# A minibinder for a bacterial DUF1569 domain-containing protein

Target sequence: MGDLHHLHHAPRPLRLRTFAEVLRELEHLDAARDTFVTPGWDVPHTLDHCARSITHSLHGFPVLKPAMFRATIGPVVFRIYDAMGRMRHDLSQEIPGDPIAPAAQTWEQAVTAMRERIHAFDRWTGPLQPHFAYGRLTKAQYERAHSMHVANHLAMWHYAT

Starting binder: DEEELEAILDILEALIDGDGMPQDPAELIEALFEAAGGDPRPLYRLFRLMKANGLPIPDEQYERFYRRYRRYRRRYRRRYRRR

Predicted starting complex, target first:
Amino acid sequence: MGDLHHLHHAPRPLRLRTFAEVLRELEHLDAARDTFVTPGWDVPHTLDHCARSITHSLHGFPVLKPAMFRATIGPVVFRIYDAMGRMRHDLSQEIPGDPIAPAAQTWEQAVTAMRERIHAFDRWTGPLQPHFAYGRLTKAQYERAHSMHVANHLAMWHYAT
Amino acid sequence: DEEELEAILDILEALIDGDGMPQDPAELIEALFEAAGGDPRPLYRLFRLMKANGLPIPDEQYERFYRRYRRYRRRYRRRYRRR
């Protein structure tokens, strides 16, 4: 154990770019359930937040950032994140108009919902809705955005191994 | 590389944390300079990305930025070429 660094844990170098990688990480999470340290939101709240973001990409975000932002700064921010393969200090930590709800889900319900939302996205053949900050994304870009979003939250978690 | 991209993100986050997105392109450019703390070097790369993505910034505002950037760079640039 690196005792000098225990109080100053940096985010893990977690890189997720596909839903297949996200699902694999969810399996690791489930298998190591009792060994996490989760600063900030607990697992059910974090997964609910991520799952709702996926749903909004299919059905619409309740509140969008101003059109100027979505046409200029937002797309540039996404392009930078996409090039790096990760997000940082997500500018959309809470989804506008969709604040973190009180925890009503169990761990099992949250993991199941996340898997179901990923499956629904994968099977979706309809139009995608603009991202509240990044504007219009293709399906491939949205998969990367959602995957990096999940990684950005999960990178703060530490396995006790 | 990633370090350069991180510096650009620092500037963009400082802008976003402020009083919101300026509506006027000239005001946007000034806000970006302020967010960059007076060092326009990361802004050169950022403005190239903005232009490459077809953002609605008039060419004259980009030229105004490039003139300001060249003045700044001249003060801090090495005078002799190296390999």

All structures and effects described here are unverified predictions from a structural model, not measurements.

## Helix 1 and the target's Arg88

Round 1 combines D10G, Q23L and L49V. The binder's Asp10 forms a salt bridge with the target's Arg88, Gln23 grazes target Met68, and Leu49 rests against target Ile80. Predicted affinity falls sharply, and the starting binder remains the working design. The model cannot place the variant reliably. Glycine removes a charge and tends to destabilize helices, but any of the swaps could be responsible.

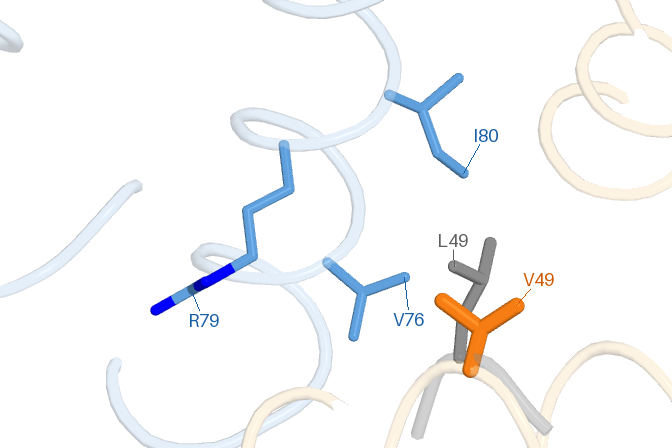
L49V near target Val76, Arg79 and Ile80, with the old side chain gray, the new one orange and target residues blue. Here and below, any dashes link polar atoms that lie close in one sampled model; the text follows the consensus of the predictions, so the two can differ.

Round 2 tries D10E, L12F and E13D. Binder Asp10 and Glu13 both pair with target Arg88, Glu13 also touches Leu91, and Leu12 lies against the target's Ile73 and Val77. The variant ranks lower. Phe12 adds target Val76, but Glu10 hardly reaches Arg88, and the shorter Asp13 keeps its salt bridge while losing Leu91. Binder Met21 also leaves target Met68. Side-chain length may matter here even when charge is preserved.

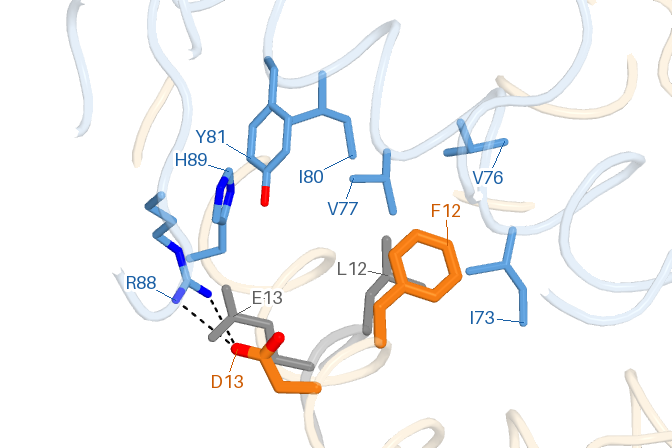
L12F and E13D with target Ile73, Val76, Val77 and Arg88.

Round 3 makes one swap, E6Q, at a glutamate that forms salt bridges with the target's Arg86 and Arg88. Predicted affinity is essentially unchanged, and the swap is not kept. Gln6 packs against Arg88 and hydrogen-bonds to it, which may compensate for the lost charge.

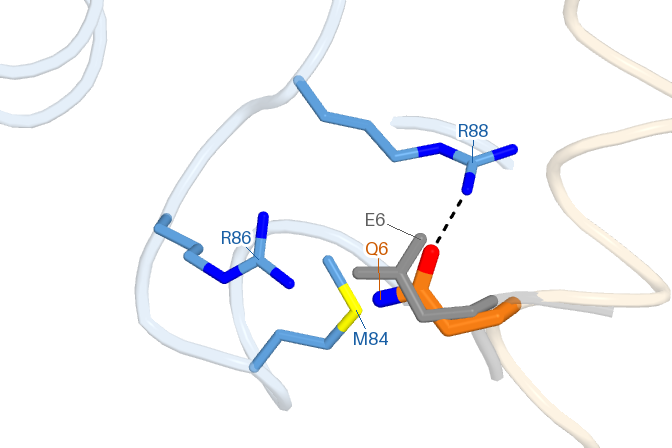
E6Q with target Met84, Arg86 and Arg88.

Round 4 brings E2D, L9F and E13W. Binder Glu2 pairs with target Arg15 and Arg86, and Glu13 contacts Arg88 and Leu91. Leu9 nestles among the target's Ile80, Tyr81, Met84 and Arg88, with a backbone hydrogen bond to that arginine. The predicted effect is strongly negative. No dependable binding arrangement emerges; the aromatic rings may crowd this area, and tryptophan gives up a salt bridge.

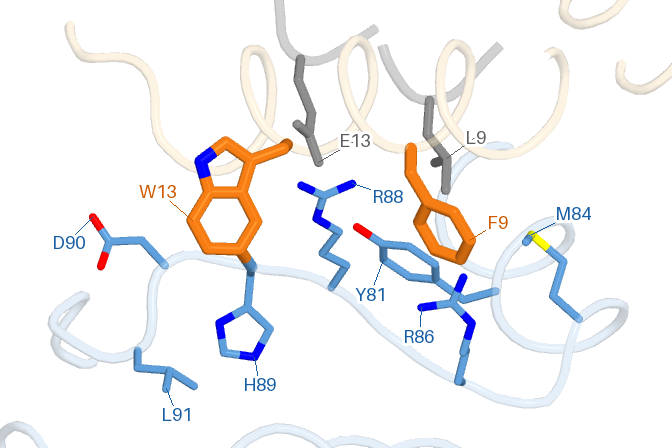
L9F and E13W with target Tyr81, Met84, Arg88 and Leu91.

Round 5 tests D10W alone, replacing an aspartate paired with target Arg88. This variant is predicted to bind much more weakly. Its position on the target is uncertain, but the isolated swap suggests that a small acid suits this spot far better than a bulky neutral ring.

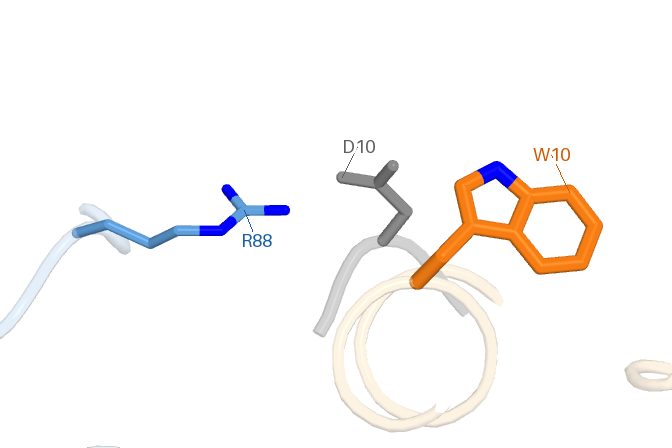
D10W beside target Arg88.

Round 6 pairs D10E with L15D, changing the same aspartate and a leucine that leans on target Ile73. It ranks far lower, with no trustworthy model of the complex. Round 2 still docked with Glu10, so suspicion falls on Asp15, which would put a charge against a hydrophobic side chain.

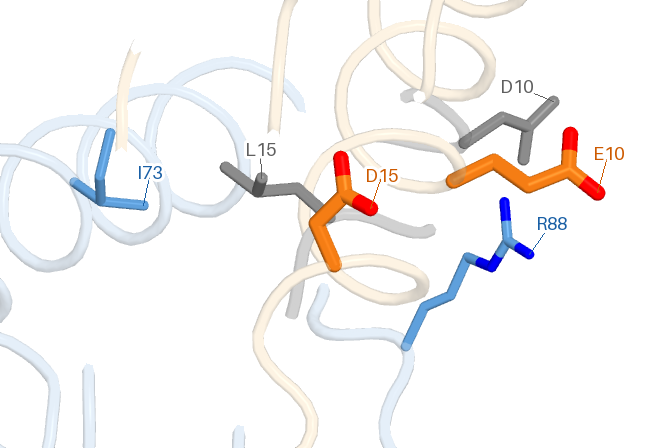
D10E and L15D with target Ile73 and Arg88.

## Around the target's helical surface

Round 7 joins E2A and L55Y. Binder Glu2 has salt bridges to target Arg15 and Arg86, while Leu55, in a loop, touches target Thr72. The pair is expected to reduce affinity. Tyr55 extends to the target's Pro75 and Val76, but Ala2 makes no lasting contact. The lost salt bridges may outweigh the extra packing, or tyrosine may itself fit poorly.

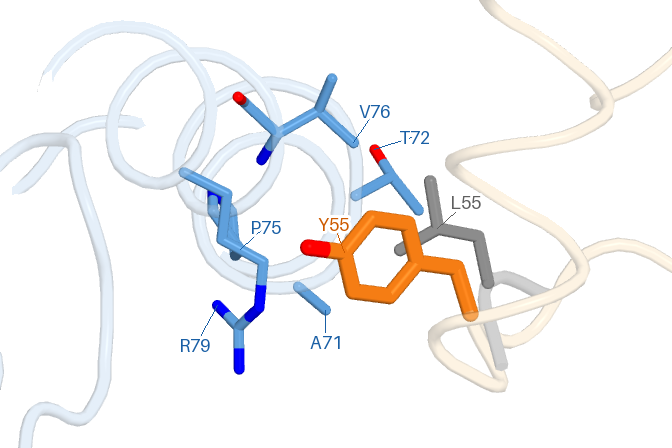
L55Y with target Thr72, Pro75 and Val76.

Round 8 introduces I16W in helix 1, where isoleucine contacts the target's Phe69, Ile73 and Leu91. Predicted affinity rises, and this becomes the working design. Trp16 packs against target Lys65, Phe69, Val77, Phe132, Ala133 and Tyr134, and makes a backbone hydrogen bond with Lys65. Its broad ring probably fills a partly aromatic pocket that isoleucine could not span.

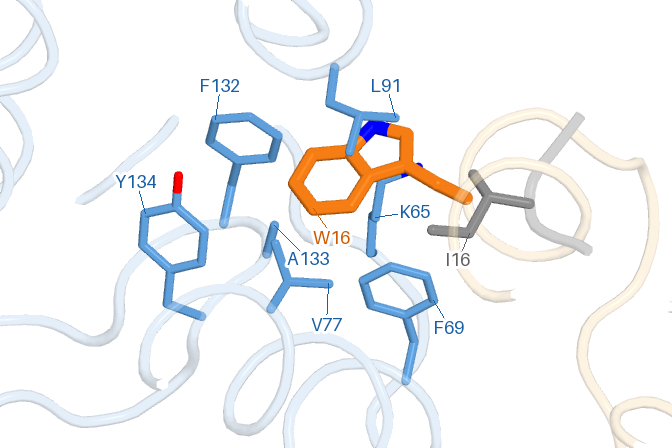
I16W among target Lys65, Phe69, Val77, Phe132, Ala133 and Tyr134.

Round 9 tries K51R, at a helix 3 lysine with no persistent target contact. The ranking holds about level, and Lys51 stays. Arginine makes no stable contact either, so this exchange of positive side chains probably goes unnoticed by the target.

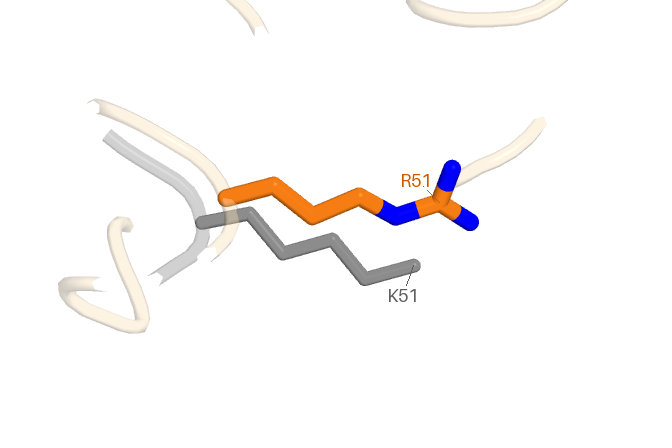
K51R, with no target residue close enough to draw.

Round 10 tests L9I, at the leucine surrounded by target Ile80, Tyr81, Met84 and Arg88. The predicted effect is negative. Ile9 picks up target Val77 but loses Met84. Isoleucine is the same size as leucine but branches nearer the backbone, so shape appears to matter in this niche.

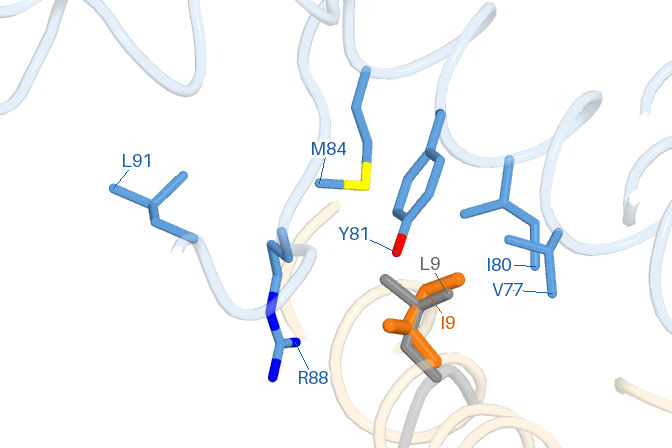
L9I with target Val77, Ile80, Tyr81, Met84 and Arg88.

## Contacts along the target's Met68 to Ile80

Round 11 combines P22I, L28V and N53V. Binder Pro22 only brushes target Met68, Leu28 in helix 2 sits against the target's Met68, Thr72 and Ile73, and Asn53 lies along target Arg79. The variant is predicted to bind more tightly, so all three swaps enter the working design. Ile22 now packs on Met68, while both valines keep their predecessors' partners. Elsewhere, binder Trp16 and Asp17 gain hydrogen bonds to target Gln93, binder Leu32 reaches target Ile73, and binder Met21 loses target Phe69. Better hydrophobic packing is plausible, though no single swap can be credited.

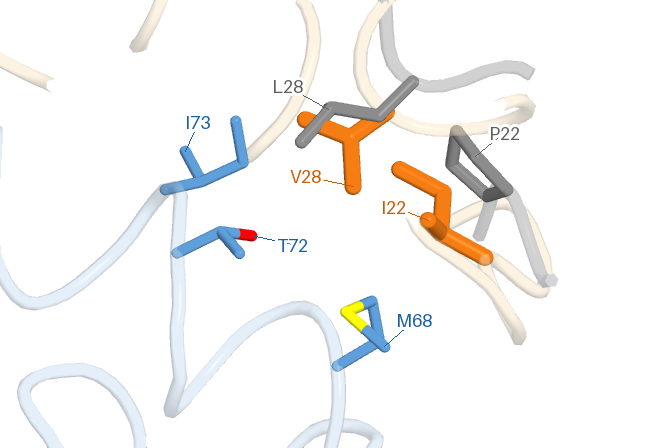
L28V and P22I with target Met68, Thr72 and Ile73.

Round 12 applies V28S and L49F. Binder Val28 contacts target Met68, Thr72 and Ile73, and Leu49 contacts Ile80. Predicted affinity falls steeply, and the model finds no convincing placement. Serine would give up hydrophobic surface and phenylalanine could crowd Ile80, but their effects cannot be separated.

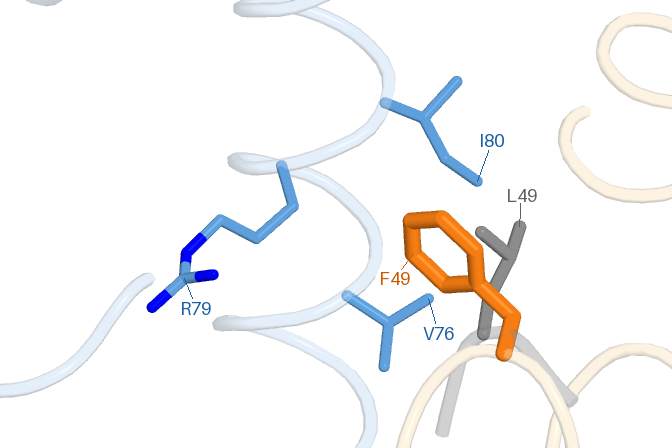
L49F near target Val76, Arg79 and Ile80.

Round 13 changes that same valine alone, with V28Y. The swap is expected to reduce affinity greatly. Tyr28 retains target Met68 and Ile73 but loses Thr72. Binder Trp16 also loses touch with target His89, and the hydrogen bonds to Gln93 disappear. The ring may be too bulky, shifting the binder enough to disturb distant contacts.

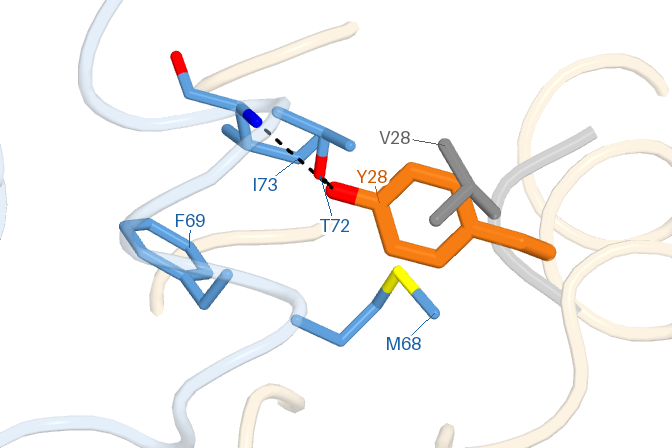
V28Y with target Met68, Phe69, Thr72 and Ile73.

Round 14 makes E6K, L12Y and L55R. Binder Glu6 pairs with target Arg88, Leu12 touches Ile73 and Val77, and Leu55 covers Thr72 and Val76. The result ranks far below the working design, and its binding arrangement is unresolved. Lys6 could repel Arg88, while the other swaps bring polar groups to largely hydrophobic surfaces.

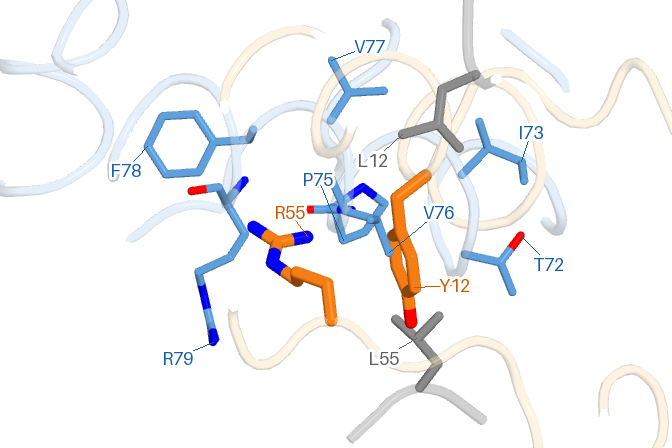
L12Y and L55R laid onto the earlier design's pose, near target Thr72, Ile73, Val76 and Val77.

## The edges of the interface

Round 15 pairs L15V with M21E. Binder Leu15 rests on target Ile73, and Met21 just skims target Pro66. The predicted effect is positive, and the working design takes both swaps. Val15 keeps Ile73, while Glu21 has no sustained target contact. Binder Leu12 gains target Val76, and Trp16 loses its hydrogen bond to Gln93. These small shifts do not clearly explain the improvement.

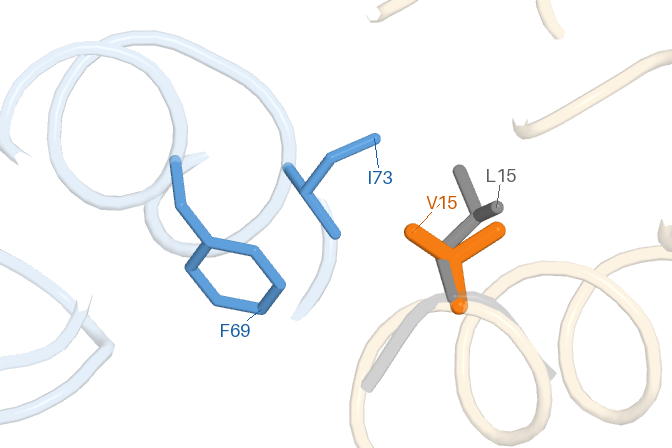
L15V with target Phe69 and Ile73.

Round 16 tries I8L, E30L and Y72N. Binder Ile8 grazes target Ile80, while the binder's Glu30 and Tyr72 have no regular target partners. Predicted affinity falls. The new residues engage the target no more than the old ones, although binder Glu2 gains a salt bridge to target Arg86, and binder Leu49 and Met50 reach target Val76. The contacts do not account for the decline, which might arise within the binder's own fold.

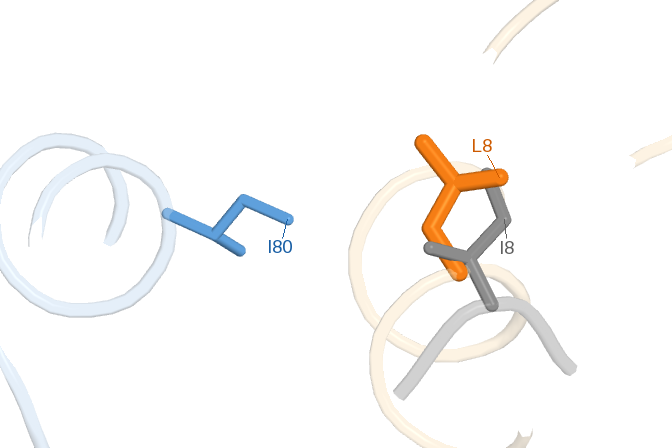
I8L beside target Ile80.

Round 17 combines D24T, R48A and M50L. Binder Asp24 and Met50 lightly touch target Met68 and Val76 respectively, and Arg48 has no consistent partner on the target. The variant ranks lower. Thr24 and Ala48 add no contact, and Leu50 packs against Val76 while binder Leu55 loses it. That trade offers no clear explanation.

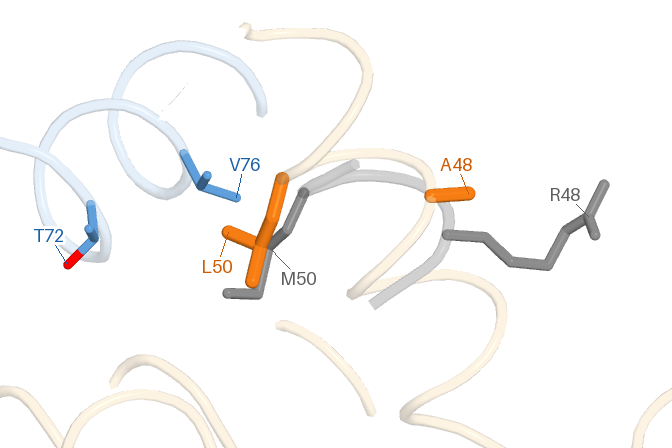
M50L and R48A, with target Thr72 and Val76.

## What the target wants from a binder

The best design is the one from round 15. It carries L15V, I16W, M21E, P22I, L28V and N53V, and ranks far higher than the start, with a confidently predicted interface.

Final binder: DEEELEAILDILEAVWDGDGEIQDPAEVIEALFEAAGGDPRPLYRLFRLMKAVGLPIPDEQYERFYRRYRRYRRRYRRRYRRR

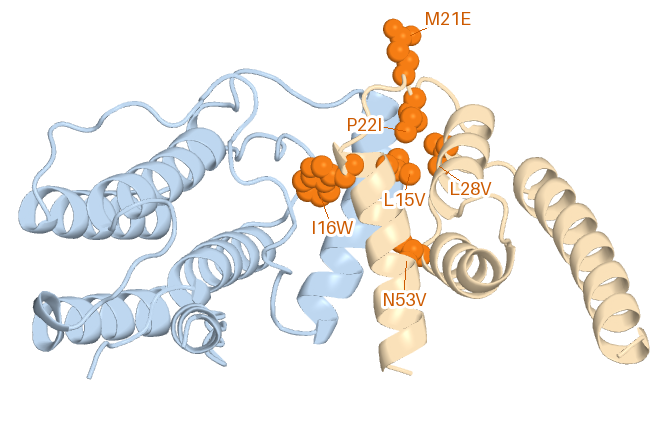
The whole final complex, with the target pale blue, the binder pale orange and side chains that differ from the start as orange spheres.

The predictions favor hydrophobic coverage of the target's helical surface from Met68 to Met84. Binder Leu5, Leu9 and Leu49 cover target Ile80, with leucine preferred to isoleucine at position 9. Binder Leu12, Val15, Val28 and Leu32 gather around target Ile73, while Ile22 meets Met68, Val53 meets Arg79, and Leu55 covers Thr72 and Val76. The clearest single gain is tryptophan at binder position 16, reaching toward the target's Phe69, Phe132 and Tyr134.

Beside this surface, the predictions favor acids facing target Arg88, namely binder Asp10 and Glu13, while position 6 also accepts glutamine. They argue against tryptophan at position 10 and tyrosine at position 28. Less certainly, because those swaps came in groups, they discourage rings at positions 9, 12, 13 and 49, charges on the hydrophobic surface at 15 and 55, and a positive charge near Arg88.